The target is a putative pre-16S rRNA nuclease from Helicobacter.

Target sequence: MEINKQNIVAIDVGLKRIGLAKSALGIVLPLKPIIRHNRNQAACEVRECILKEGARILVCGVPKDNEEMCRRIYHFVKLLELDEDIKVVYVDESFSSHEALSKMAGSKKERKKDGSLDSLAASVILERFLMSQK

Starting binder: HMTRRERIKARIAMLKEDIEITKENIAALKRKGPDNRLFKYWRRKFRRGLRILRRELREAKRALAQ

Structure prediction before any mutation:
């Protein structure tokens, strides 16, 4: 199976927002984040994104150093109720550069001006997954 | 199920959207930190991606015209 021919969606699950990125044509693109109003709404929007992109793989960032946060993220992924055909892969997001990008994208007003840049951390997660697959 | 023409039109719409997203991200990274090494890295990747997306858009438009 050639990974660069696969459509992939990556998520960065935050407390207030879910960052989104996709891979297609060998290109990693950040998408507009999903604002979390409630857990069912956010899960529905993520599921719709996966379907729209025709993704067969969902890559999800998890902070390995924070067990509580990992459990919350696993629970959110269960809410997606993904088809068994869609593989879920977890990637450690504890790296300092990822944290710096997340903090730089954190302001609510600045995000409105920067669009999908708020999802750049999801792009980093996706790129790390792709590099691990070579 | 979608027809061939409908699939090509949907692909064109997605390519146009992706192009606009990529352009916005390049501009935003340039504004936030033109000298930041990680932002330079992602600007480079997005510029390469933009060239690929534009080529794919041209090809999709040609396919629709046939």
């Amino acid at each position: 199976m050639e990974i660069n021919k696969q459509n992939i969606v990556a998520i960065d699950v935050g407390l207030k927002r879910i960052g989104l990125a996709k891979s297609a044509l060998g290109i990693v693109l950040p998408l507009k984040p999903i604002i979390r109003h409630n857990r069912n709404q956010a899960a529905c929007e993520v599921r719709e994104c996966i379907l729209k992109e025709g993704a067969r793989i969902l890559v999800c960032g998890v902070p390995k150093d924070n067990e509580e946060m990992c459990r919350r993220i696993y629970h959110f992924v269960k809410l997606l109720e993904l088809d068994e055909d869609i593989k879920v892969v977890y990637v450690d997001e504890s790296f300092s550069s990822h944290e710096a990008l997340s903090k730089m994208a954190g302001s609510k007003k600045e995000r409105k001006k920067d669009g999908s840049l708020d999802s750049l951390a999801a792009s980093v997660i996706l790129e790390r997954f792709l590099m691990s697959q070579k | 199920h979608m027809t061939r023409r409908e699939r090509i039109k949907a692909r064109i719409a997605m390519l146009k959207e992706d192009i606009e997203i990529t352009k916005e991200n390049i501009a935003a990274l340039k504004r936030k930190g033109p000298d930041n090494r990680l932002f330079k890295y992602w600007r480079r990747k997005f510029r390469r991606g933009l060239r690929i997306l534009r080529r794919e858009l041209r090809e999709a438009k040609r396919a629709l015209a046939q």

Nothing here was measured: all structures and effects on binding are computational predictions.

The first mutant is R48->P + E56->Y, both in the binder's second helix. R48 has no lasting contact with the target, while E56 rests against target L25. Compared with the starting design, the mutant shows a predicted loss of affinity. Y56 still meets target L25, but the binder shifts, and its first helix loses contacts with target L117 and D114. A proline may distort the second helix, though the tyrosine could also contribute. The starting design remains the incumbent.

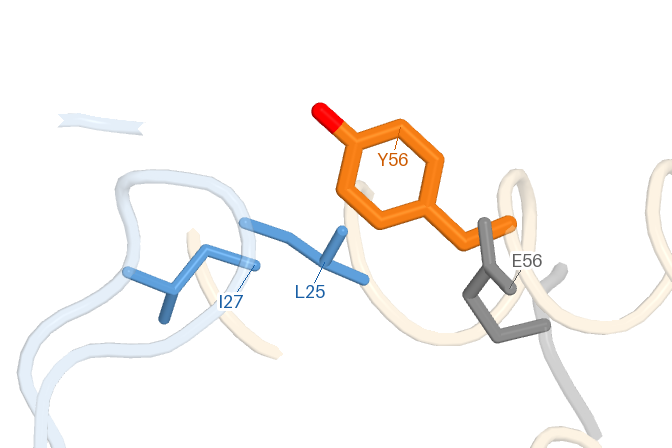
E56->Y beside target L25 and I27, with the old side chain gray, the new one orange and target residues blue. Here and below, any dashes link polar atoms that lie close in one sampled model; the discussion ignores those that don't recur across predictions.

Next is D18->Y + T22->F + N25->T + F39->L. Binder D18 forms a salt bridge with target K22 and touches target L29. Binder T22 grazes target L29, N25 grazes target P30, S116 and L117, and F39 lies against target M104 and L120. In the model, this mutant engages the target far less strongly than the incumbent. It has no reliable placement, so new contacts cannot be read. Losing the salt bridge and crowding in two aromatic rings are plausible causes.

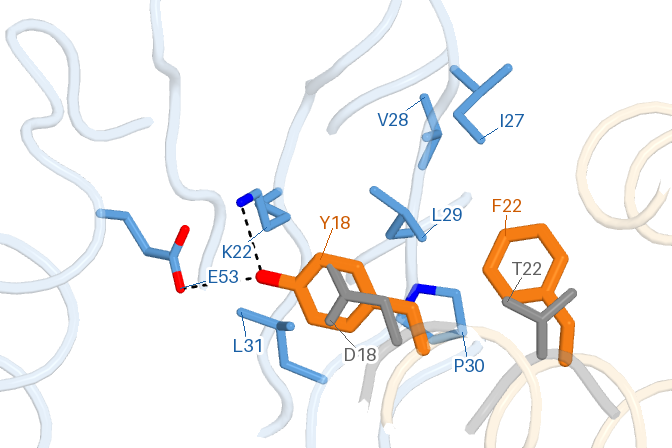
D18->Y and T22->F near target K22, L29 and P30.

L38->V alters a residue in the binder's second helix that makes no consistent target contact. With it, the binder is expected to bind more tightly. V38 sits against target M104, although binder F46 loses touch with target L120. The shorter, branched side chain probably fits well against the methionine. This mutant becomes the incumbent.

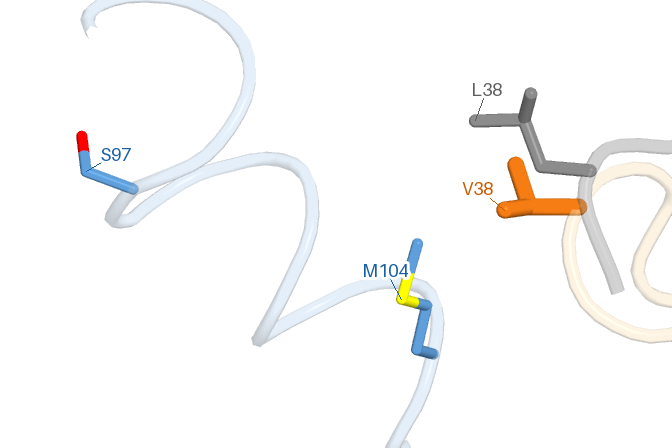
L38->V beside target S97 and M104.

In T22->W + W42->L, binder T22 only brushes target L29, whereas W42 spreads over target V28, L120, S123, V124 and E127. The predicted strength of binding shrinks sharply, and the model cannot settle on a bound position. Leucine probably cannot cover the surface that the indole ring did, and tryptophan may be too large at position 22.

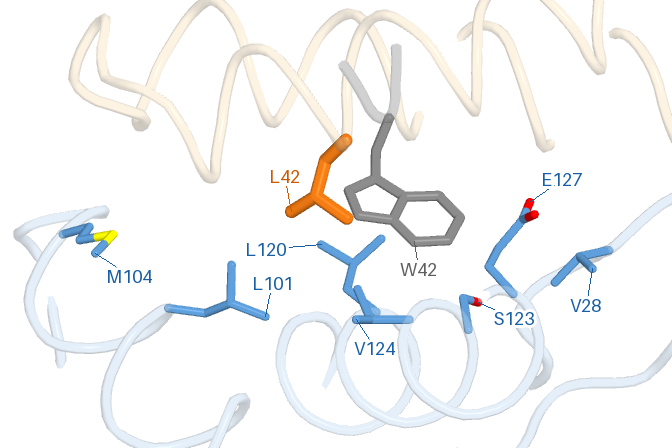
W42->L among target V28, L120, S123, V124 and E127.

K32->L + F39->M changes both helices. In the incumbent, binder K32 bridges to target E110 and D114, and both touches A105 and hydrogen-bonds to its backbone. Binder F39 contacts target M104 and L120. The mutant's computed affinity is much higher. L32 lies against target E110 and L117, M39 meets target A105, and binder M14 and I21 pick up target K52 and P30, respectively. Nonpolar contact near L117 may be worth more than exposed salt bridges, though neither replacement is tested alone. Both are carried forward.

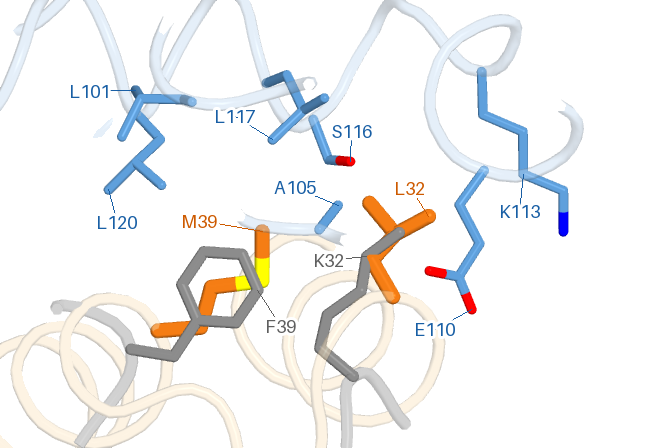
K32->L and F39->M near target A105, E110, L117 and L120.

The next mutant is I21->T + L32->Y + Y41->R + R47->K. Binder I21 touches target P30 and L31, L32 touches target E110 and L117, and Y41 hydrogen-bonds to target E127. R47 has no regular partner. Relative to the incumbent, the model shows essentially no change in affinity. T21 adds target K32, Y32 keeps only target E110, R41 forms a salt bridge with target E127, and K47 stays free. One polar link to E127 may substitute for another. The incumbent stays.

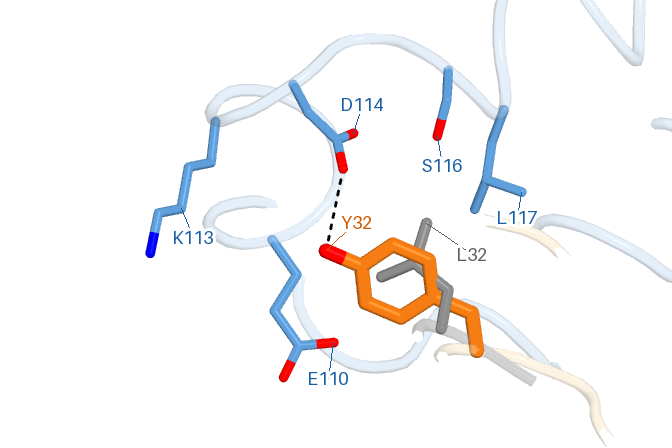
L32->Y near target E110, D114 and L117.

N25->V + L53->E replaces the binder residues resting on target P30 and L29, respectively. This mutant is predicted to engage the target less strongly. Both new side chains keep the old partners, so the contacts alone do not explain the drop. A carboxylate against the target's leucine may be costly, and valine is a mediocre helix former.

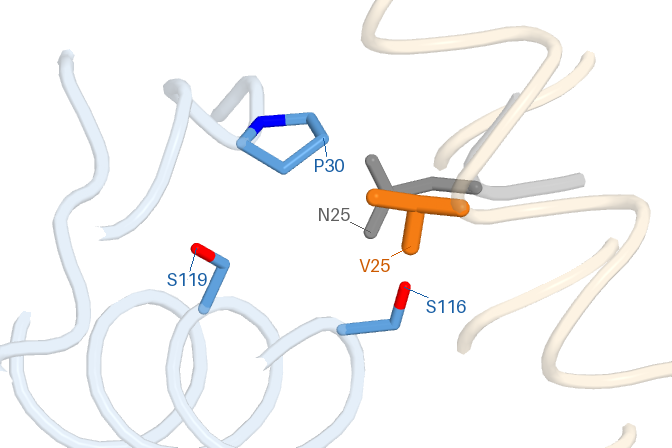
N25->V beside target P30, S116 and S119.

Then comes I21->T + N25->M + V38->P + E56->A. Binder I21 contacts target P30 and L31, N25 contacts target P30, V38 target M104, and E56 target L25. The binder is expected to bind about as tightly as before. T21 again adds target K32, and M25 extends to target S116, S119 and L120. P38 retains target M104, perhaps because proline is tolerated near the start of a helix, while A56 hardly reaches target L25. Gains and losses may cancel, and nothing is carried forward.

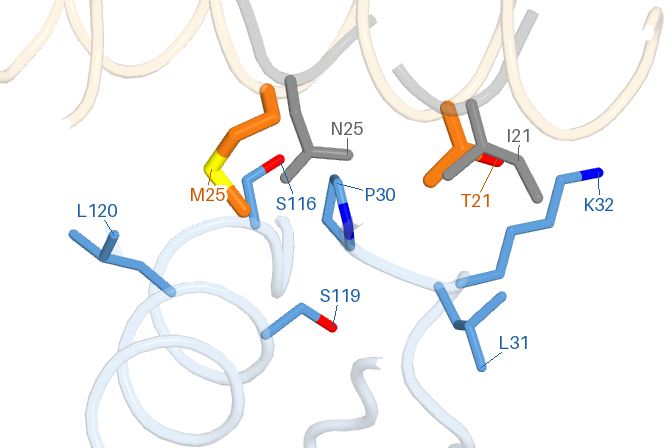
N25->M and I21->T near target P30, L31, K32, S116 and L120.

In E20->R + N25->L + M39->F + L53->V, binder E20 has no stable partner, N25 touches target P30, M39 target A105, and L53 target L29. The predicted strength of binding grows. Binder L25 spans target P30, S116 and L120, and the restored F39 reaches target M104, A105, L117 and L120. R20 stays free and V53 keeps target L29. Binder L32 gains a backbone hydrogen bond with target G106, while binder E17 loses its salt bridge to target K52. Fuller nonpolar coverage around target L120 is a likely reason, but the credit cannot be divided. This is the new incumbent.

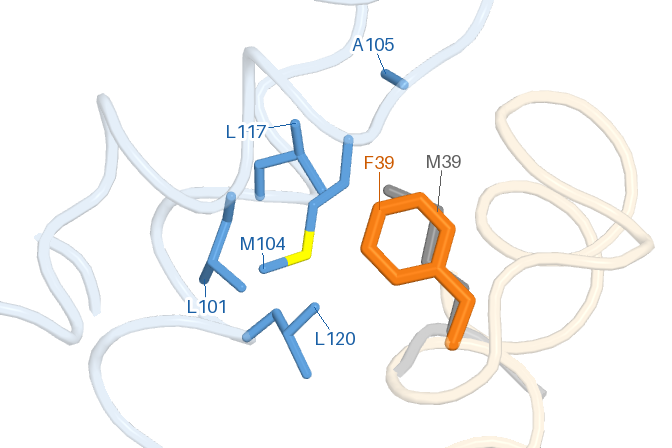
M39->F among target M104, A105, L117 and L120.

R31->Y replaces a first-helix arginine that pairs with target D114. The mutant's modelled affinity seems about the same as the incumbent's. Y31 lies against target K108 and R111, and its backbone hydrogen-bonds to K108, while neighboring binder L32 loses target G106 and E110. This looks like an even trade, and R31 stays.

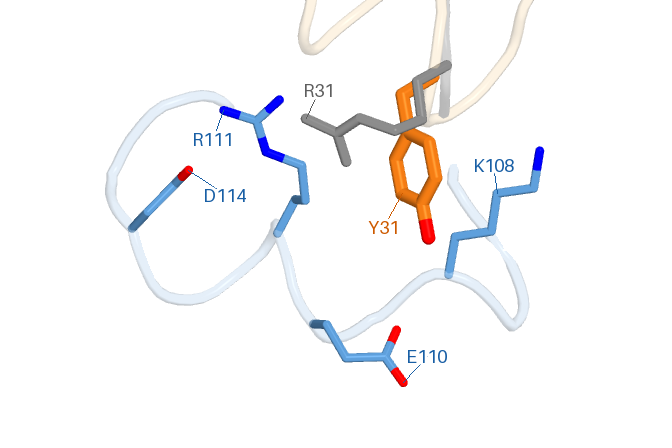
R31->Y near target K108, R111 and D114.

D18->Q + W42->S follows. Binder D18 pairs with target K22, touches target L29 and sits near the like-charged target E53. Binder W42 covers target V28, L120, S123, V124 and E127. Against the incumbent, the mutant shows a large predicted loss of affinity, and no dependable complex emerges. Glutamine cannot form the salt bridge and serine offers almost no nonpolar surface, so either or both could be responsible.

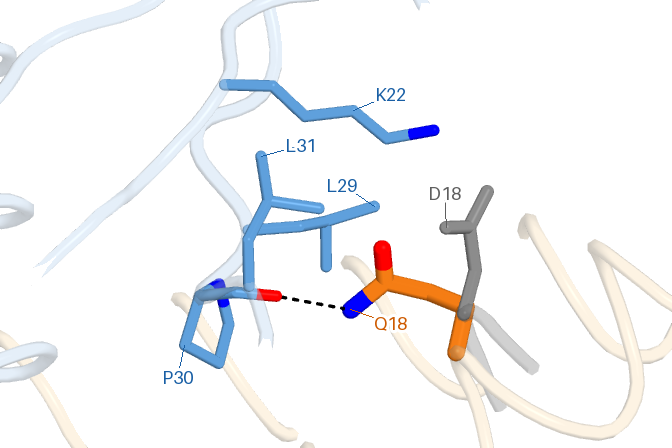
D18->Q near target K22, L29, P30 and L31.

The next mutant is I21->Q + L25->I + F39->D + W42->F. Binder I21 touches target P30, L31 and K32. Binder L25, F39 and W42 converge on target L120, with F39 also covering target M104, A105 and L117. The mutant is computed to engage the target far less strongly. Q21 hydrogen-bonds to the backbone of target K32 but leaves P30, I25 loses target L120, D39 has no persistent contact, and F42 keeps only target L120 and V124. Smaller side chains and a charge probably leave this hydrophobic patch poorly covered.

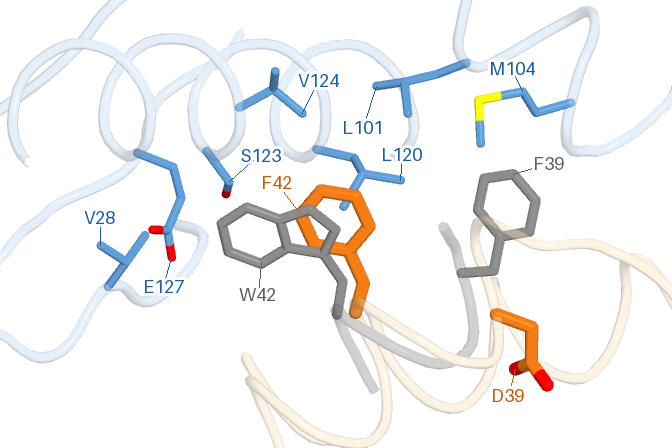
W42->F and F39->D near target M104, L120 and V124.

I21->V + V38->F changes the binder residue lying along target P30, L31 and K32 and the one beside target M104. The binder is expected to bind just about as tightly. V21 keeps the same partners, and F38 extends to target L101 and V124. However, binder F39 loses target L117 and W42 loses target V28, so the new ring may gain surface at its neighbors' expense. The incumbent is retained.

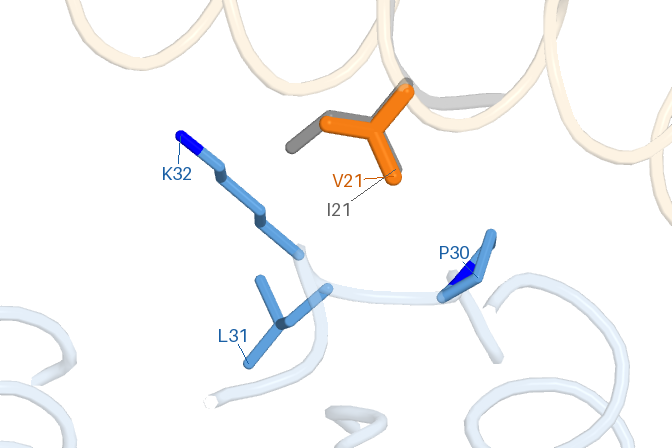
I21->V beside target P30, L31 and K32.

In D18->W + T22->V + W42->T + I52->N, binder D18 holds the salt bridge to target K22, and T22 touches target P30. Binder W42 covers the surface around target L120 and V124, and I52 meets target L25 and I27. The predicted strength of binding falls steeply, with no trustworthy bound arrangement. The loss of the large ring at 42 again coincides with a severe drop, although the other replacements may contribute.

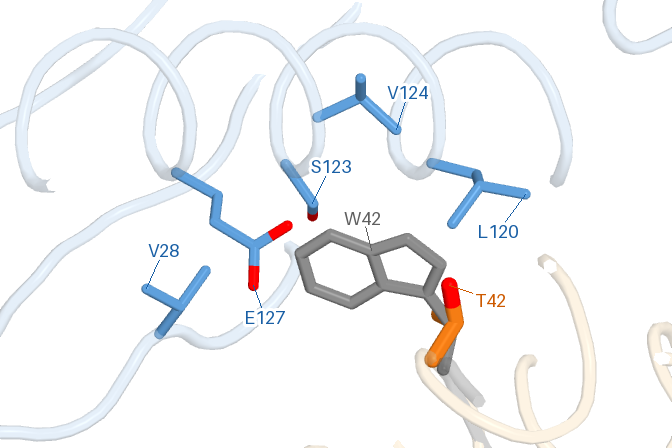
W42->T, overlaid on the incumbent's pose, near target V28, L120, S123, V124 and E127.

Next is M14->I + N36->Q + V38->L + V53->F. Binder M14 lies against target K52 and E53, loop residue N36 and V38 both touch target M104, and V53 touches target L29. The mutant's modelled affinity appears lower. I14 and Q36 lose hold of the target, L38 moves to target A105 and G106, and F53 spreads over target A24, L25, I27 and L29. The binder shifts, taking its I21 off target P30. The bulkier F53 may push it out of place, and reversing the earlier replacement at 38 may also hurt.

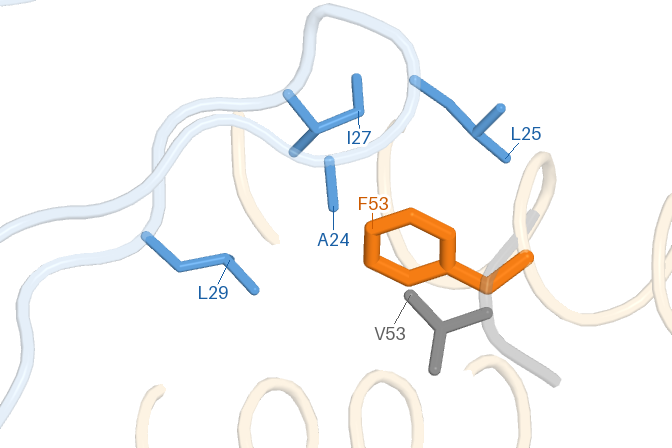
V53->F beside target A24, L25, I27 and L29.

D18->E + A28->S + L32->R + E56->P also touches both helices. Binder D18 contacts target K22 and L29, and A28 skims target D114 and S116. Binder L32 meets target A105, G106, E110 and L117, and E56 meets target L25. Compared with the incumbent, the mutant shows a predicted loss of affinity. E18 keeps the salt bridge but loses target L29, S28 hydrogen-bonds to target S116, and R32 adds a bridge to target D114 and hydrogen bonds to the target's backbone. P56 loses target L25, and nearby binder I52 and V53 lose contacts too. The proline probably disturbs this end of the helix more than the polar bonds can repay.

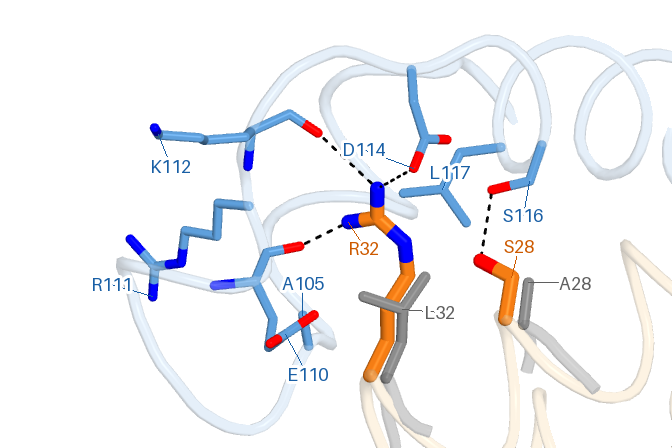
L32->R and A28->S near target E110, K112, D114, S116 and L117.

A28->L enlarges a first-helix residue that only skims target D114 and S116. The mutant is predicted to engage the target about as strongly as the incumbent. L28 merely brushes target S116, and binder R31 loses its bridge to target D114. The extra bulk apparently finds no pocket, and A28 stays.

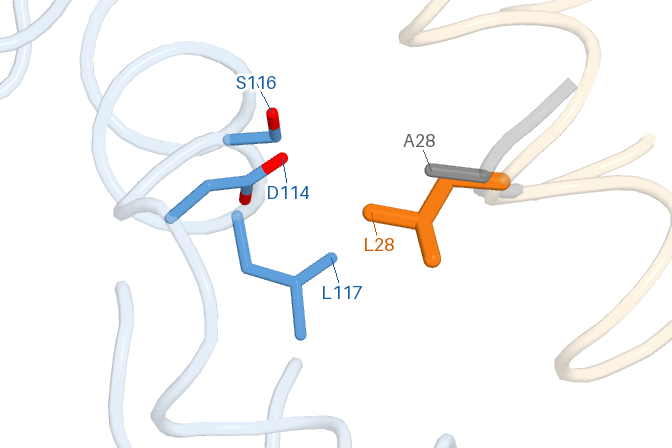
A28->L near target D114, S116 and L117.

I52->W replaces a second-helix residue resting on target L25 and I27. The binder is expected to bind roughly as tightly. W52 adds target A24, while binder E56 loses target L25 and D18 loses target L29. The site seems to accept a larger hydrophobic group without rewarding it, and I52 stays.

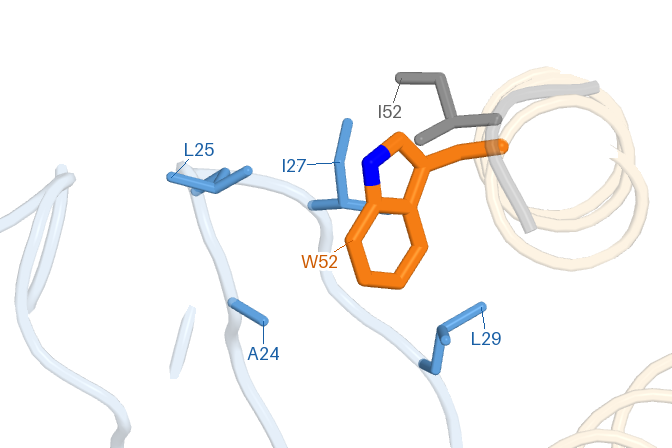
I52->W beside target A24, L25, I27 and L29.

The best design overall is the incumbent, which differs from the start by E20->R + N25->L + K32->L + L38->V + L53->V. It is predicted to bind far more strongly than the starting design, with a confidently modelled interface.

Final binder: HMTRRERIKARIAMLKEDIRITKELIAALKRLGPDNRVFKYWRRKFRRGLRIVRRELREAKRALAQ

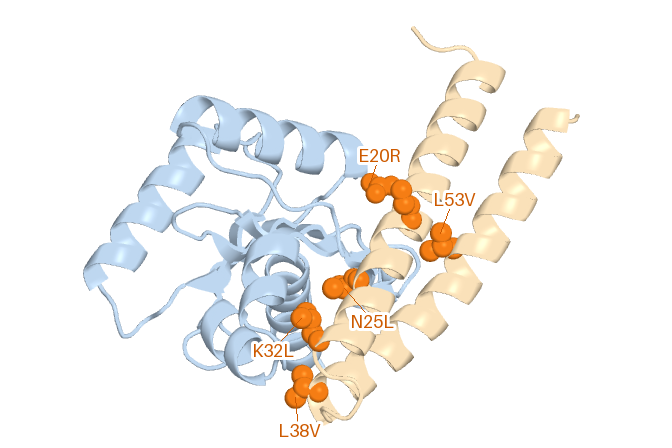
The final complex, with the target pale blue, the binder pale orange and the side chains that differ from the start shown as orange spheres.

The predictions favor a binder that covers the target's nonpolar surface around M104, L117, L120, V124 and P30. That means tryptophan at binder position 42, a large hydrophobic residue such as phenylalanine at 39, leucines at 25 and 32, and valine rather than leucine at 38. Only the preference at 38 rests on an isolated replacement. Every mutant lacking W42 is predicted to be far weaker, but each also carries other changes.

Around this core, the favored design keeps nonpolar side chains at binder positions 52 and 53 against target L25, I27 and L29. It also pairs binder D18 with target K22, and binder Y41 and K45 with target E127. Positions 21, 28, 31, 41 and 52 tolerate some variation without a predicted gain.

Judging from combined replacements, the predictions argue against shrinking W42, putting acidic residues at 39 or 53, crowding 18 and 22 with aromatic rings, and placing proline well inside the second helix. Close nonpolar fit appears to serve this target better than extra polar bonds.